Interviewer: A phenylalanine sits just after a proline in a helical stretch of our target, the ribonuclease P protein component from Rippkaea orientalis. The binder is a nanobody, and both chains are numbered sequentially, without an antibody numbering scheme.

The target's sequence is: MGLPKLNRLKSPREFQAVYQRGQRYQSDRLVLRVLWITDKTSNPAPTQFGIAISQKVSKKAVVRNRLKRQIKGAIRVLLPFIAPGAKIVISVRGNVSECQYEHFLRELKKLLIKAKIIYGHTREYFL

The starting design is: DVQLVESGGGLVQPGGSLRLSCAASESISSIDFMAWYRQGPGEQRELVAVIFGSTHTRYADSVKGRFTISRDNAKNMVYLLMSNLRPEDTAVYYCNRLGEDPWGQGTQVTVSS

Backbone model:
């Protein structure tokens, strides 16, 4: 099951901007690049995600697609807690061909909290 | 390394209520996500409820409006208040740090007349 359309990065230009200007966060198996979008309104756009899995991770398309689905599933669980106003590219590192969904969810939780996409600025709001 | 012990399950009639409890072996005040999962016979474990921080909650559609997750950091506890229970809520219920090892043994909830 895919991400909601409003939460998808769509263009190569958007990916490039995140690679060039985004802040990098990493874990054992994931890399996040986070670009906060300057926003003059009280109603920032929903945060958008792109997932990039290199053929260096696996040459088999079925493996890369499985990893993408697993990472999207983890994002979907976390979406209700995600602050708006960012563009995020998620890539993988290390040997991930045998990773399961729960491994990605665990690491994604940590990275999104560290990047203040989850709970950071809104911590006081939730208390 | 954090051990979680579920309790409070039992046999209830349809329409009944239960409160499940989850005791943590370490302080949970610094743990961001706590969750309840359930697993019916022959099924995979499914996410039922999540709490982030003290009050930010999310529920599976099948339990929304009937279940309430909460936490008490002073008592080192997480709760699931289940009301208006249905036979399809019958499962082993697990408390967990939203997908992290280890998993407890769970507590059985059976909804039957």
């Amino acid at each position: 099951m895919g991400l909601p359309k409003l939460n998808r990065l769509k263009s190569p230009r958007e990916f490039q901007a995140v690679y060039q200007r985004g802040q990098r966060y990493q874990s054992d198996r994931l890399v996040l690049r986070v670009l906060w979008i300057t926003d003059k309104t009280s109603n920032p756009a929903p945060t958008q995600f792109g997932i990039a899995i290199s053929q260096k991770v696996s040459k088999k398309a079925v493996v890369r697609n499985r990893l993408k689905r697993q990472i999207k599933g983890a994002i979907r669980v976390l979406l209700p807690f995600i602050a708006p106003g960012a563009k995020i590219v998620i890539s993988v590192r290390g040997n991930v061909s045998e990773c399961q969904y729960e491994h990605f969810l665990r690491e994604l939780k940590k990275l999104l909290i560290k990047a203040k996409i989850i709970y950071g600025h809104t911590r006081e709001y939730f208390l | 390394d954090v051990q979680l012990v579920e309790s409070g399950g039992g046999l209830v009639q349809p329409g009944g209520s239960l409160r499940l409890s989850c005791a943590a072996s370490e302080s949970i005040s610094s743990i961001d996500f706590m969750a309840w999962y359930r697993q019916g016979p022959g099924e995979q474990r499914e996410l039922v409820a999540v709490i982030f921080g003290s009050t930010h909650t999310r529920y599976a559609d099948s339990v929304k409006g009937r279940f309430t997750i909460s936490r008490d950091n002073a008592k080192n506890m997480v709760y699931l208040l289940m009301s208006n229970l249905r036979p399809e809520d019958t499962a082993v219920y697990y408390c967990n740090r939203l997908g992290e090892d280890p998993w407890g043994q769970g507590t059985q909830v059976t909804v039957s007349s």

What kind of evidence do we have?

Designer: Every structure and every effect on binding comes from a computer model, with nothing measured in a laboratory. Each design is compared with the baseline, the best one so far. At first that is the starting design, which the model cannot place on the target with confidence.

Interviewer: Tell me if T57L, in CDR2, compromises binding.

Designer: Yes, it is predicted to. Neither version docks convincingly, so no contact explains why leucine fares worse than threonine. The baseline stays.

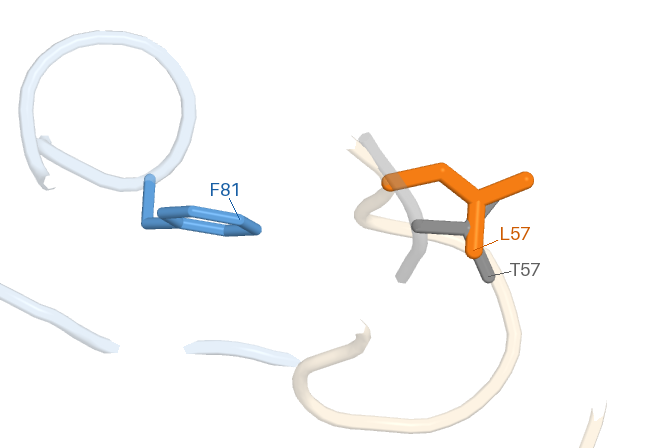
T57L near target Phe81, with the old side chain gray, the new one orange and target residues blue. The close-ups each come from a single predicted structure, whose polar contacts are dashed; the text counts only contacts that most of the models share.

Interviewer: Does R58L, next door, reduce affinity?

Designer: Yes, predicted affinity decreases, so Arg58 stays. Leucine trades a positive charge for a hydrophobic branch, but the placement remains too uncertain to interpret.

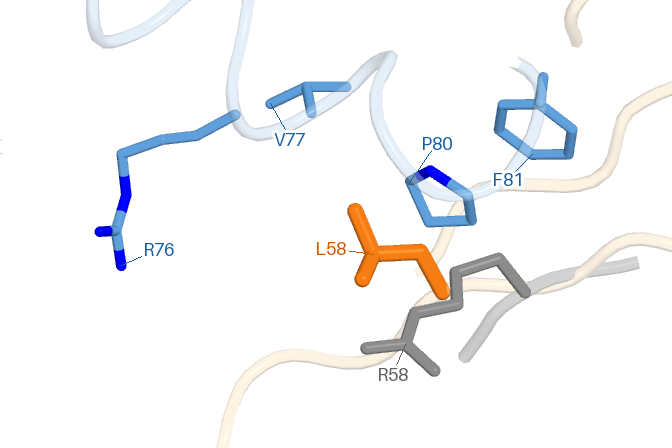
R58L with target Arg76, Val77, Pro80 and Phe81.

Interviewer: Is D32Y, in CDR1, an upgrade over the baseline?

Designer: No, it's a predicted downgrade. Replacing a small acid with an aromatic ring still gives no reliable complex to reason from, and Asp32 stays.

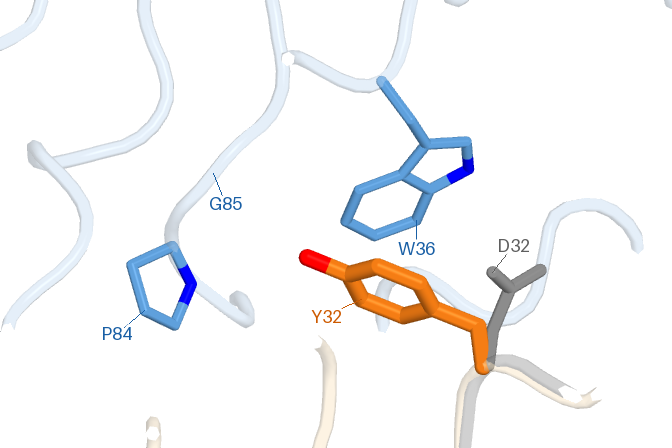
D32Y near target Trp36, Pro84 and Gly85, with the old binder laid onto the new pose.

Interviewer: Does the F52N/H56R variant bind more tightly than the baseline?

Designer: Yes, far more tightly in the model, and it becomes the baseline. A credible pose now appears, with both CDR2 residues against the target's Phe81. The binder's Arg56 also rests on target Tyr119 and hydrogen-bonds to the backbone of Pro80. Arginine suits such a spot because it can lie along aromatic rings while donating hydrogen bonds, and the smaller Asn52 may ease crowding. The substitutions come together, so neither gets sole credit.

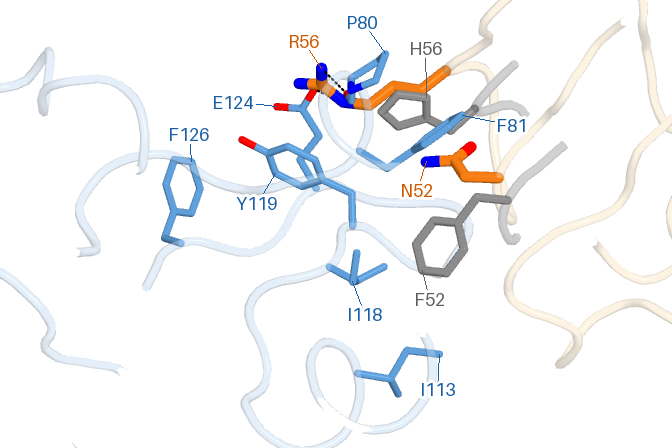
F52N/H56R with target Pro80, Phe81, Ile118 and Tyr119.

Interviewer: Should I expect I31L to leave binding intact, or change it?

Designer: Expect it to stay about the same. Neither side chain at this CDR1 position keeps a lasting contact with the target, which probably explains the indifference. Ile31 stays.

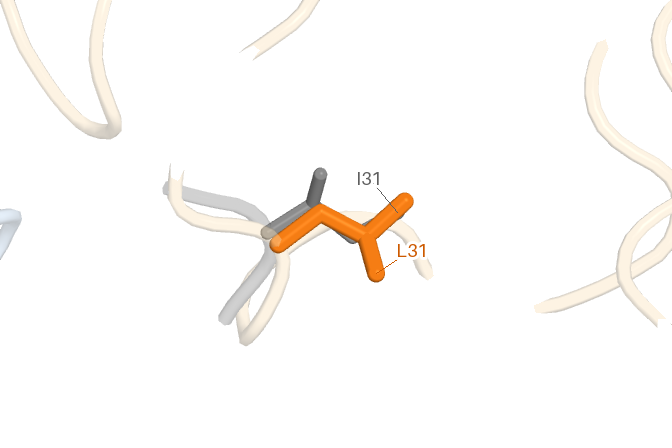
I31L, with no target residue close enough to be drawn.

Interviewer: Would F33W hurt the binder's grip?

Designer: Yes, it is predicted to weaken it sharply. The binder's Phe33, in CDR1, nestles among target Leu78, Phe81, Lys109 and Ile118. With tryptophan, the model no longer settles on a pose. I infer that this largely hydrophobic niche fits a phenyl ring but not a larger double ring, and Phe33 stays.

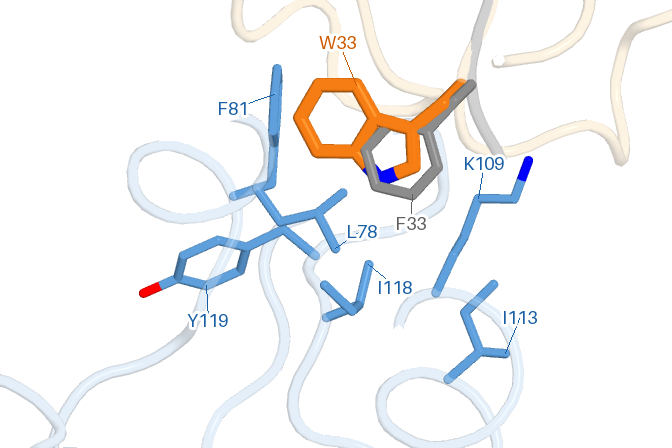
F33W laid onto the earlier design's pose, with target Leu78, Phe81, Lys109 and Ile118.

Interviewer: Tell me if N52R compromises binding.

Designer: Yes, severely, according to the prediction. Arginine keeps the contact with target Phe81, reaches Ile118 and Tyr119, and hydrogen-bonds to the Tyr119 backbone. But the binder's Asp32 loses target Ile113, and its Arg56 loses Tyr119. The long side chain seems to gain contacts at its neighbors' expense, so Asn52 stays.

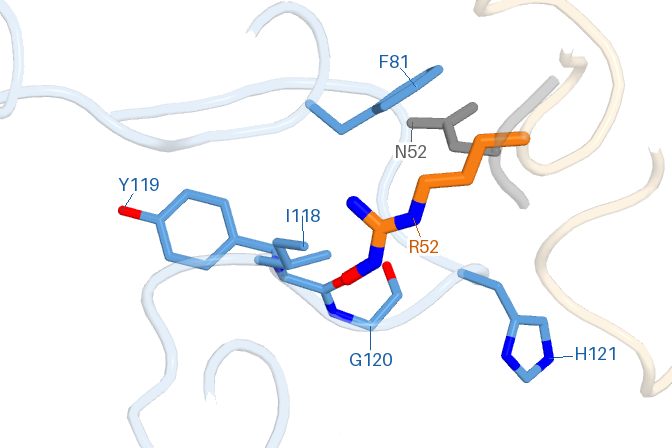
N52R with target Phe81, Ile118, Tyr119 and Gly120.

Interviewer: Does S30T/N52D reduce affinity?

Designer: Yes, computed affinity falls, and the pair is dropped. In CDR1, Ser30 only grazes target His121, and threonine has no lasting contact. Asp52 still meets target Phe81, but the binder's Arg56 comes off Tyr119. Aspartate has asparagine's shape without its hydrogen-bond donor, and its charge may suit an aromatic surface poorly, though the two substitutions can't be separated.

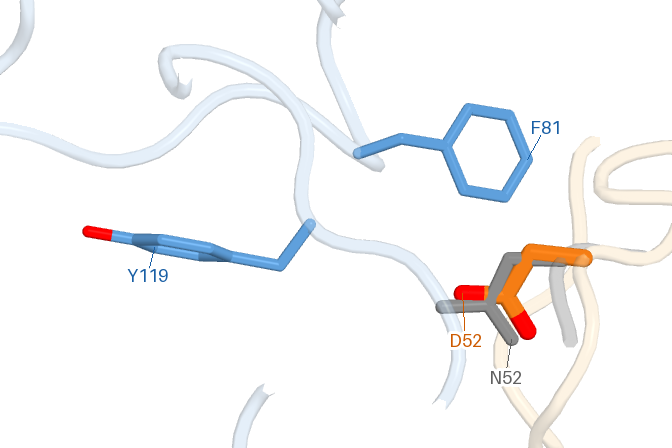
N52D, from the S30T/N52D design, with target Phe81 and Tyr119.

Interviewer: Is G99A, in CDR3, an upgrade?

Designer: Yes, it's a predicted upgrade, and it joins the baseline. The backbone hydrogen bond from Gly99 to target Arg106 survives, and alanine's methyl group adds packing against target Leu105. It plausibly fills a small hydrophobic gap, and may also stiffen the loop.

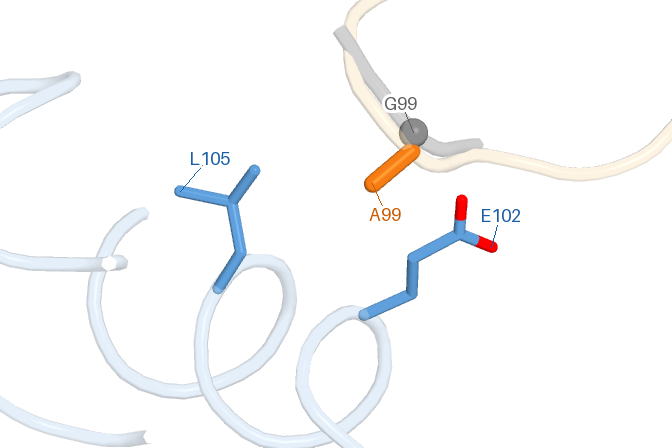
G99A with target Glu102 and Leu105.

Interviewer: Does the D32N/N52T variant bind more tightly?

Designer: No, much less tightly in the model, so neither is kept. In this baseline, Asp32 hydrogen-bonds to target His121, and Asn52 to the backbone of target Tyr119. Both bonds vanish, although the new residues still touch Ile113 and Phe81 respectively and the binder's Ala99 gains target Glu102. The lost bonds are a likely cause, but I can't divide the blame.

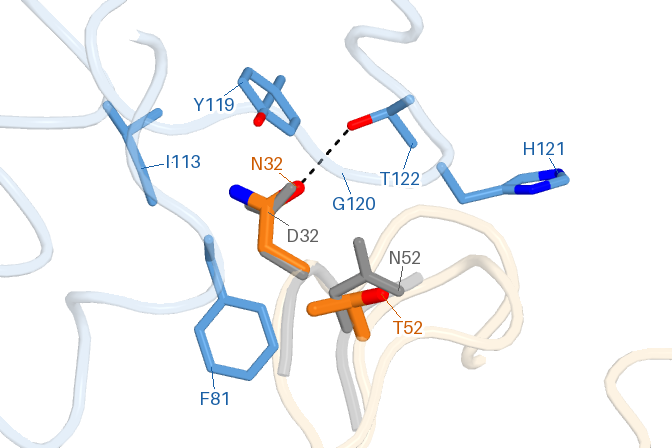
D32N/N52T with target Phe81, Ile113, Tyr119 and His121.

Interviewer: With Ala99 in place, should I expect N52R to leave binding intact, or change it?

Designer: Expect a large change for the worse. Arginine adds packing on target Ile118 and Tyr119, but its bond to the Tyr119 backbone is one asparagine already makes here. Once more the binder's Asp32 loses Ile113 and Arg56 loses Tyr119, which supports the crowding explanation. Asn52 stays.

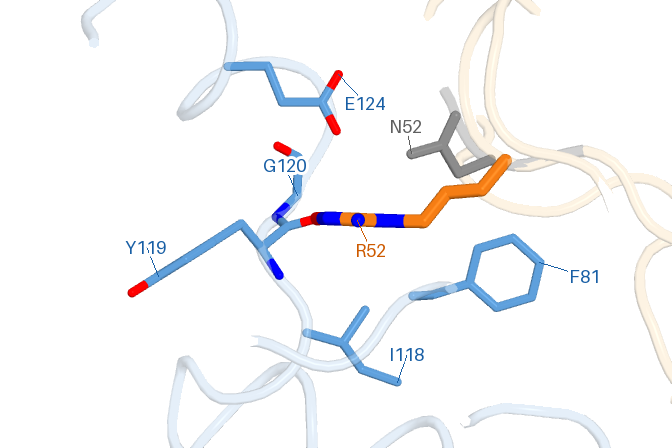
N52R in the Ala99 background, with target Phe81, Ile118 and Tyr119.

Interviewer: Would L98G hurt the grip?

Designer: Yes, badly, the model says. Leu98, in CDR3, lies against target Leu105 while its backbone hydrogen-bonds to Lys109. With glycine, the pose becomes unreliable. Glycine could in principle make the same bond, so the loss probably reflects missing hydrophobic bulk or a floppier loop. Leu98 stays.

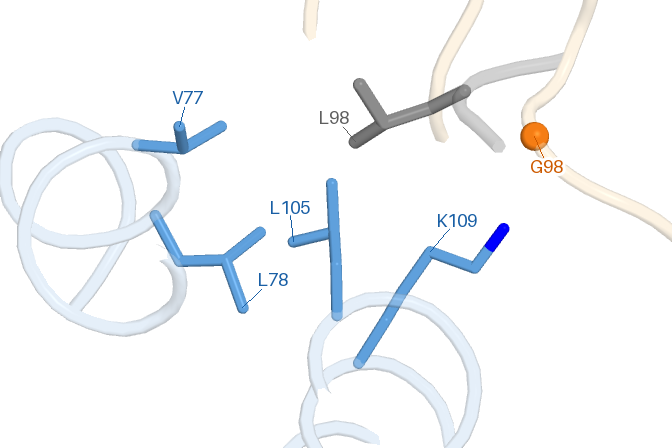
L98G laid onto the earlier design's pose, with target Val77, Leu78, Leu105 and Lys109.

Interviewer: Tell me if A99M compromises binding.

Designer: Yes, the predicted loss is large. Methionine keeps both the packing on target Leu105 and the backbone bond to Arg106, and also reaches Glu102, so the contacts alone don't explain it. Since alanine beats both glycine and methionine, I suspect there is room for a methyl and little more. Ala99 stays.

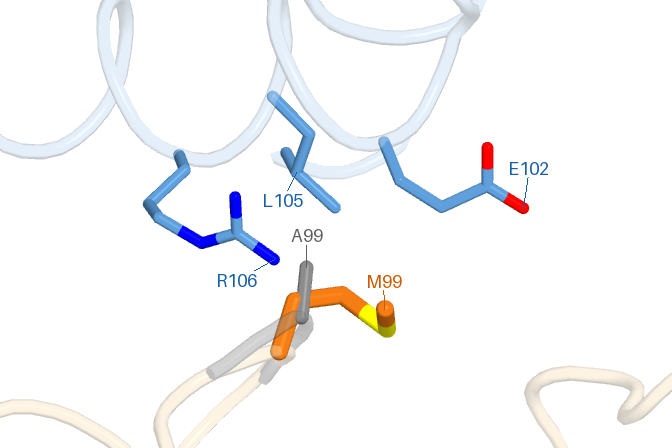
A99M with target Glu102, Leu105 and Arg106.

Interviewer: Does F33W reduce affinity in the Ala99 baseline?

Designer: Yes, predicted affinity plunges again. Phenylalanine's fit against target Leu78, Phe81, Lys109 and Ile118 gives way to an uncertain placement. The CDR3 substitution apparently makes no extra room here, and Phe33 stays.

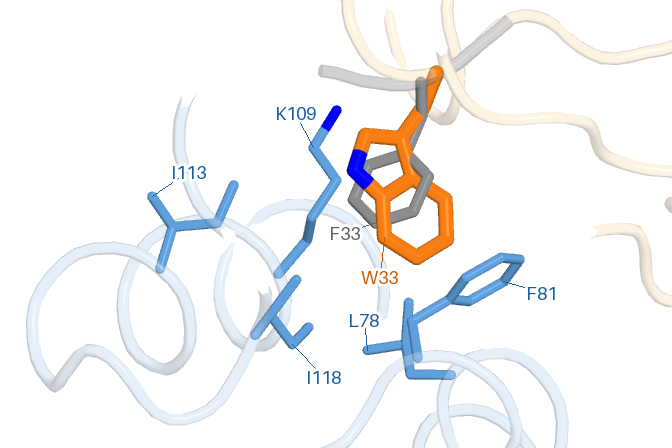
F33W in the Ala99 background, with target Leu78, Phe81, Lys109 and Ile118.

Interviewer: Is R58Y an upgrade?

Designer: Yes, the model rates it an upgrade, and it enters the baseline. Arg58 lies on target Val77, Pro80 and Phe81 and hydrogen-bonds to the Val77 backbone. Tyrosine gives up that bond but covers the same residues. A broad, rigid ring probably matches this nonpolar patch better than a flexible, charged chain. Leucine's earlier showing suggests that hydrophobicity alone may not suffice, though that design had no dependable pose.

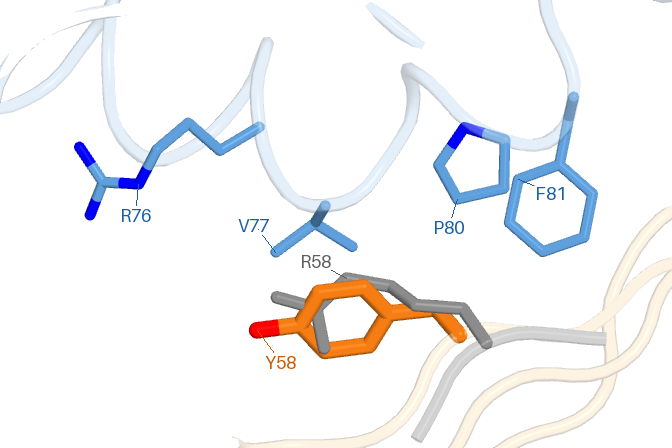
R58Y with target Arg76, Val77, Pro80 and Phe81.

Interviewer: Does the V50M/N52Y variant bind more tightly?

Designer: No, it is predicted to bind far less tightly, and is dropped. Val50 and Asn52, both in CDR2, touch target Phe81, and enlarging them together leaves no trustworthy pose. Overcrowding around that ring is plausible, but either substitution could be responsible.

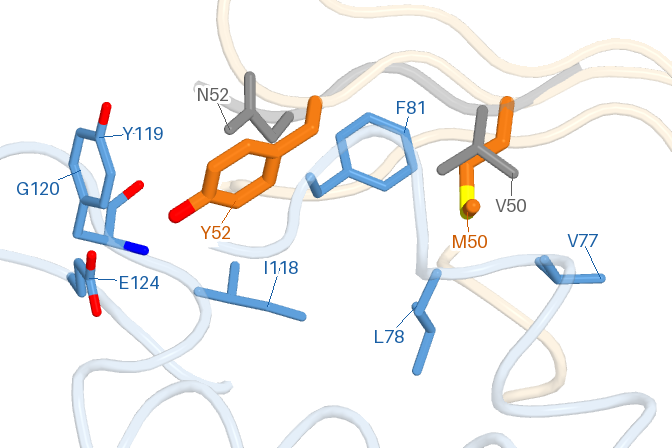
V50M/N52Y with target Val77, Leu78, Phe81 and Tyr119.

Interviewer: Should I expect Y58G to leave binding intact, or change it?

Designer: Expect it to get much worse. Where tyrosine covers target Val77, Pro80 and Phe81, glycine only brushes the last two. Over in CDR3, the binder's Ala99 also loses its packing on target Leu105 and Arg106. That suggests the ring helps seat the whole binder, and Tyr58 stays.

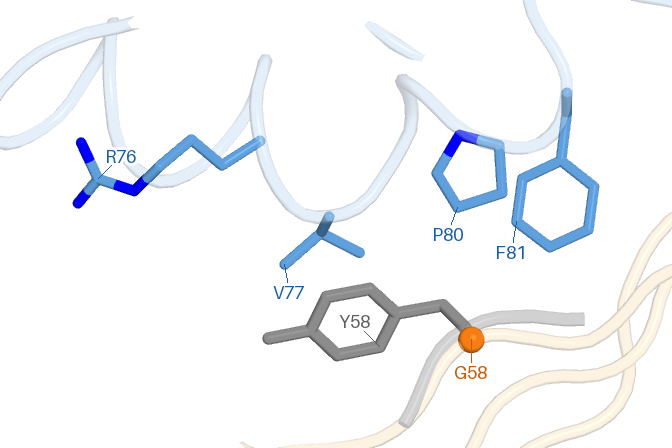
Y58G with target Val77, Pro80 and Phe81.

Interviewer: Would E100D, in CDR3, hurt the grip?

Designer: Yes, it would weaken predicted binding. Glu100 lies against target Arg106 and forms salt bridges with Lys109 and Lys110, whereas aspartate keeps only the bridge to Lys109. The charge is the same but the side chain is a carbon shorter, so reach seems to matter in this basic patch. Glu100 stays.

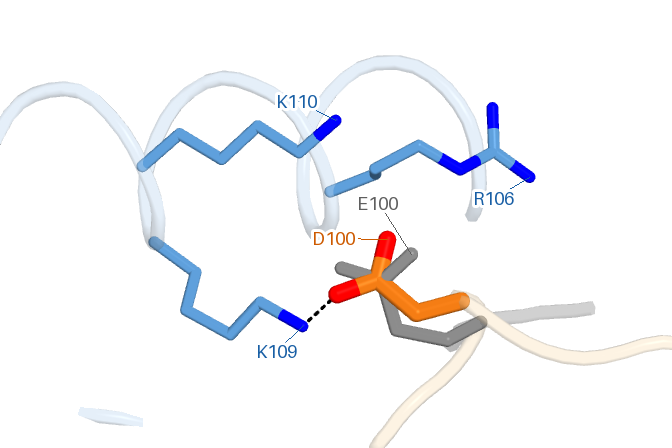
E100D with target Arg106, Lys109 and Lys110.

Interviewer: Tell me if N52F/D101E compromises binding.

Designer: Yes, heavily in the model, so the baseline stands. Position 101, in CDR3, has no lasting target contact with either acid. The restored Phe52 spreads from target Phe81 onto Ile118, Tyr119 and Gly120. Meanwhile the binder's Asp32 loses Ile113, and Arg56 loses both Tyr119 and its bond to Pro80. The resemblance to N52R points toward bulk at 52, although D101E isn't ruled out.

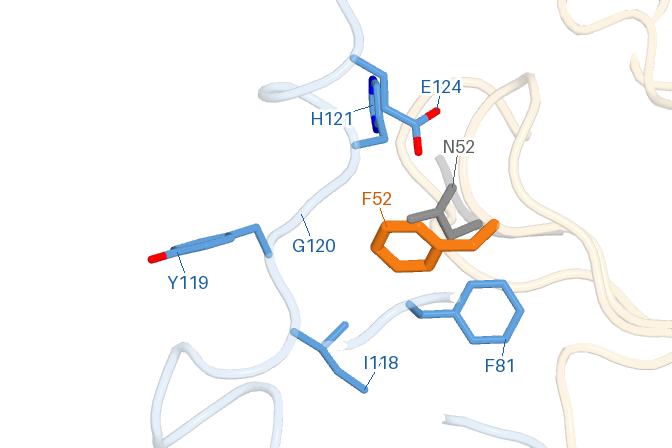
N52F, from the N52F/D101E design, with target Phe81, Ile118, Tyr119 and Gly120.

Interviewer: Which design comes out best overall?

Designer: The one carrying F52N/H56R/R58Y/G99A. It is predicted to bind far better than the start, with a confidently modelled interface.

Its sequence is: DVQLVESGGGLVQPGGSLRLSCAASESISSIDFMAWYRQGPGEQRELVAVINGSTRTYYADSVKGRFTISRDNAKNMVYLLMSNLRPEDTAVYYCNRLAEDPWGQGTQVTVSS

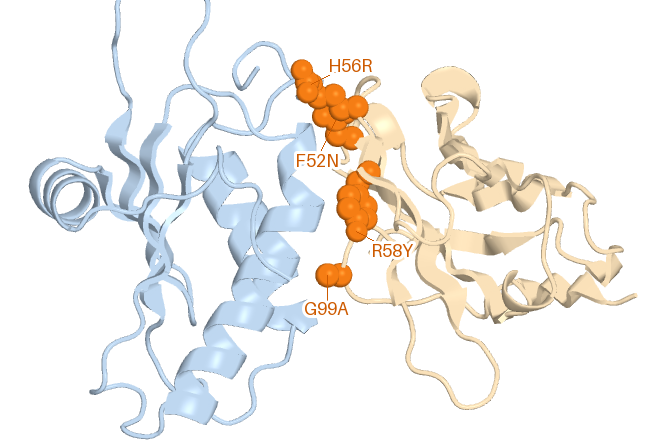
The whole final complex, with the target pale blue, the binder pale orange and the side chains that differ from the start as orange spheres.

Interviewer: So what does this target want from a binder?

Designer: The predictions favor surrounding the target's Phe81 with closely fitted side chains, here the binder's Phe33, Val50, Asn52, Arg56 and Tyr58. They favor phenylalanine at 33 for the hydrophobic niche and an aromatic ring at 58 over target Val77 and Pro80. Compact, neutral asparagine does best at 52, paired with an arginine at 56 that reaches target Tyr119 and the Pro80 backbone.

Along the target's helix from Glu102 to Ile113, they favor leucine at 98 and alanine at 99 against Leu105, backbone hydrogen bonds from CDR3 to Arg106 and Lys109, and a glutamate at 100 long enough to bridge Lys109 and Lys110. The binder's Asp32 touches Ile113, while in the framework Tyr37 hydrogen-bonds to Glu102 and Leu47 rests on Val77, though those two are never varied.

The predictions argue against extra bulk at 33, 52 and 99, against stripping the side chain from 58 or 98, and against shortening the acid at 100. On this surface, a larger residue can touch more of the target and still lower predicted binding, especially when its neighbors lose their own contacts.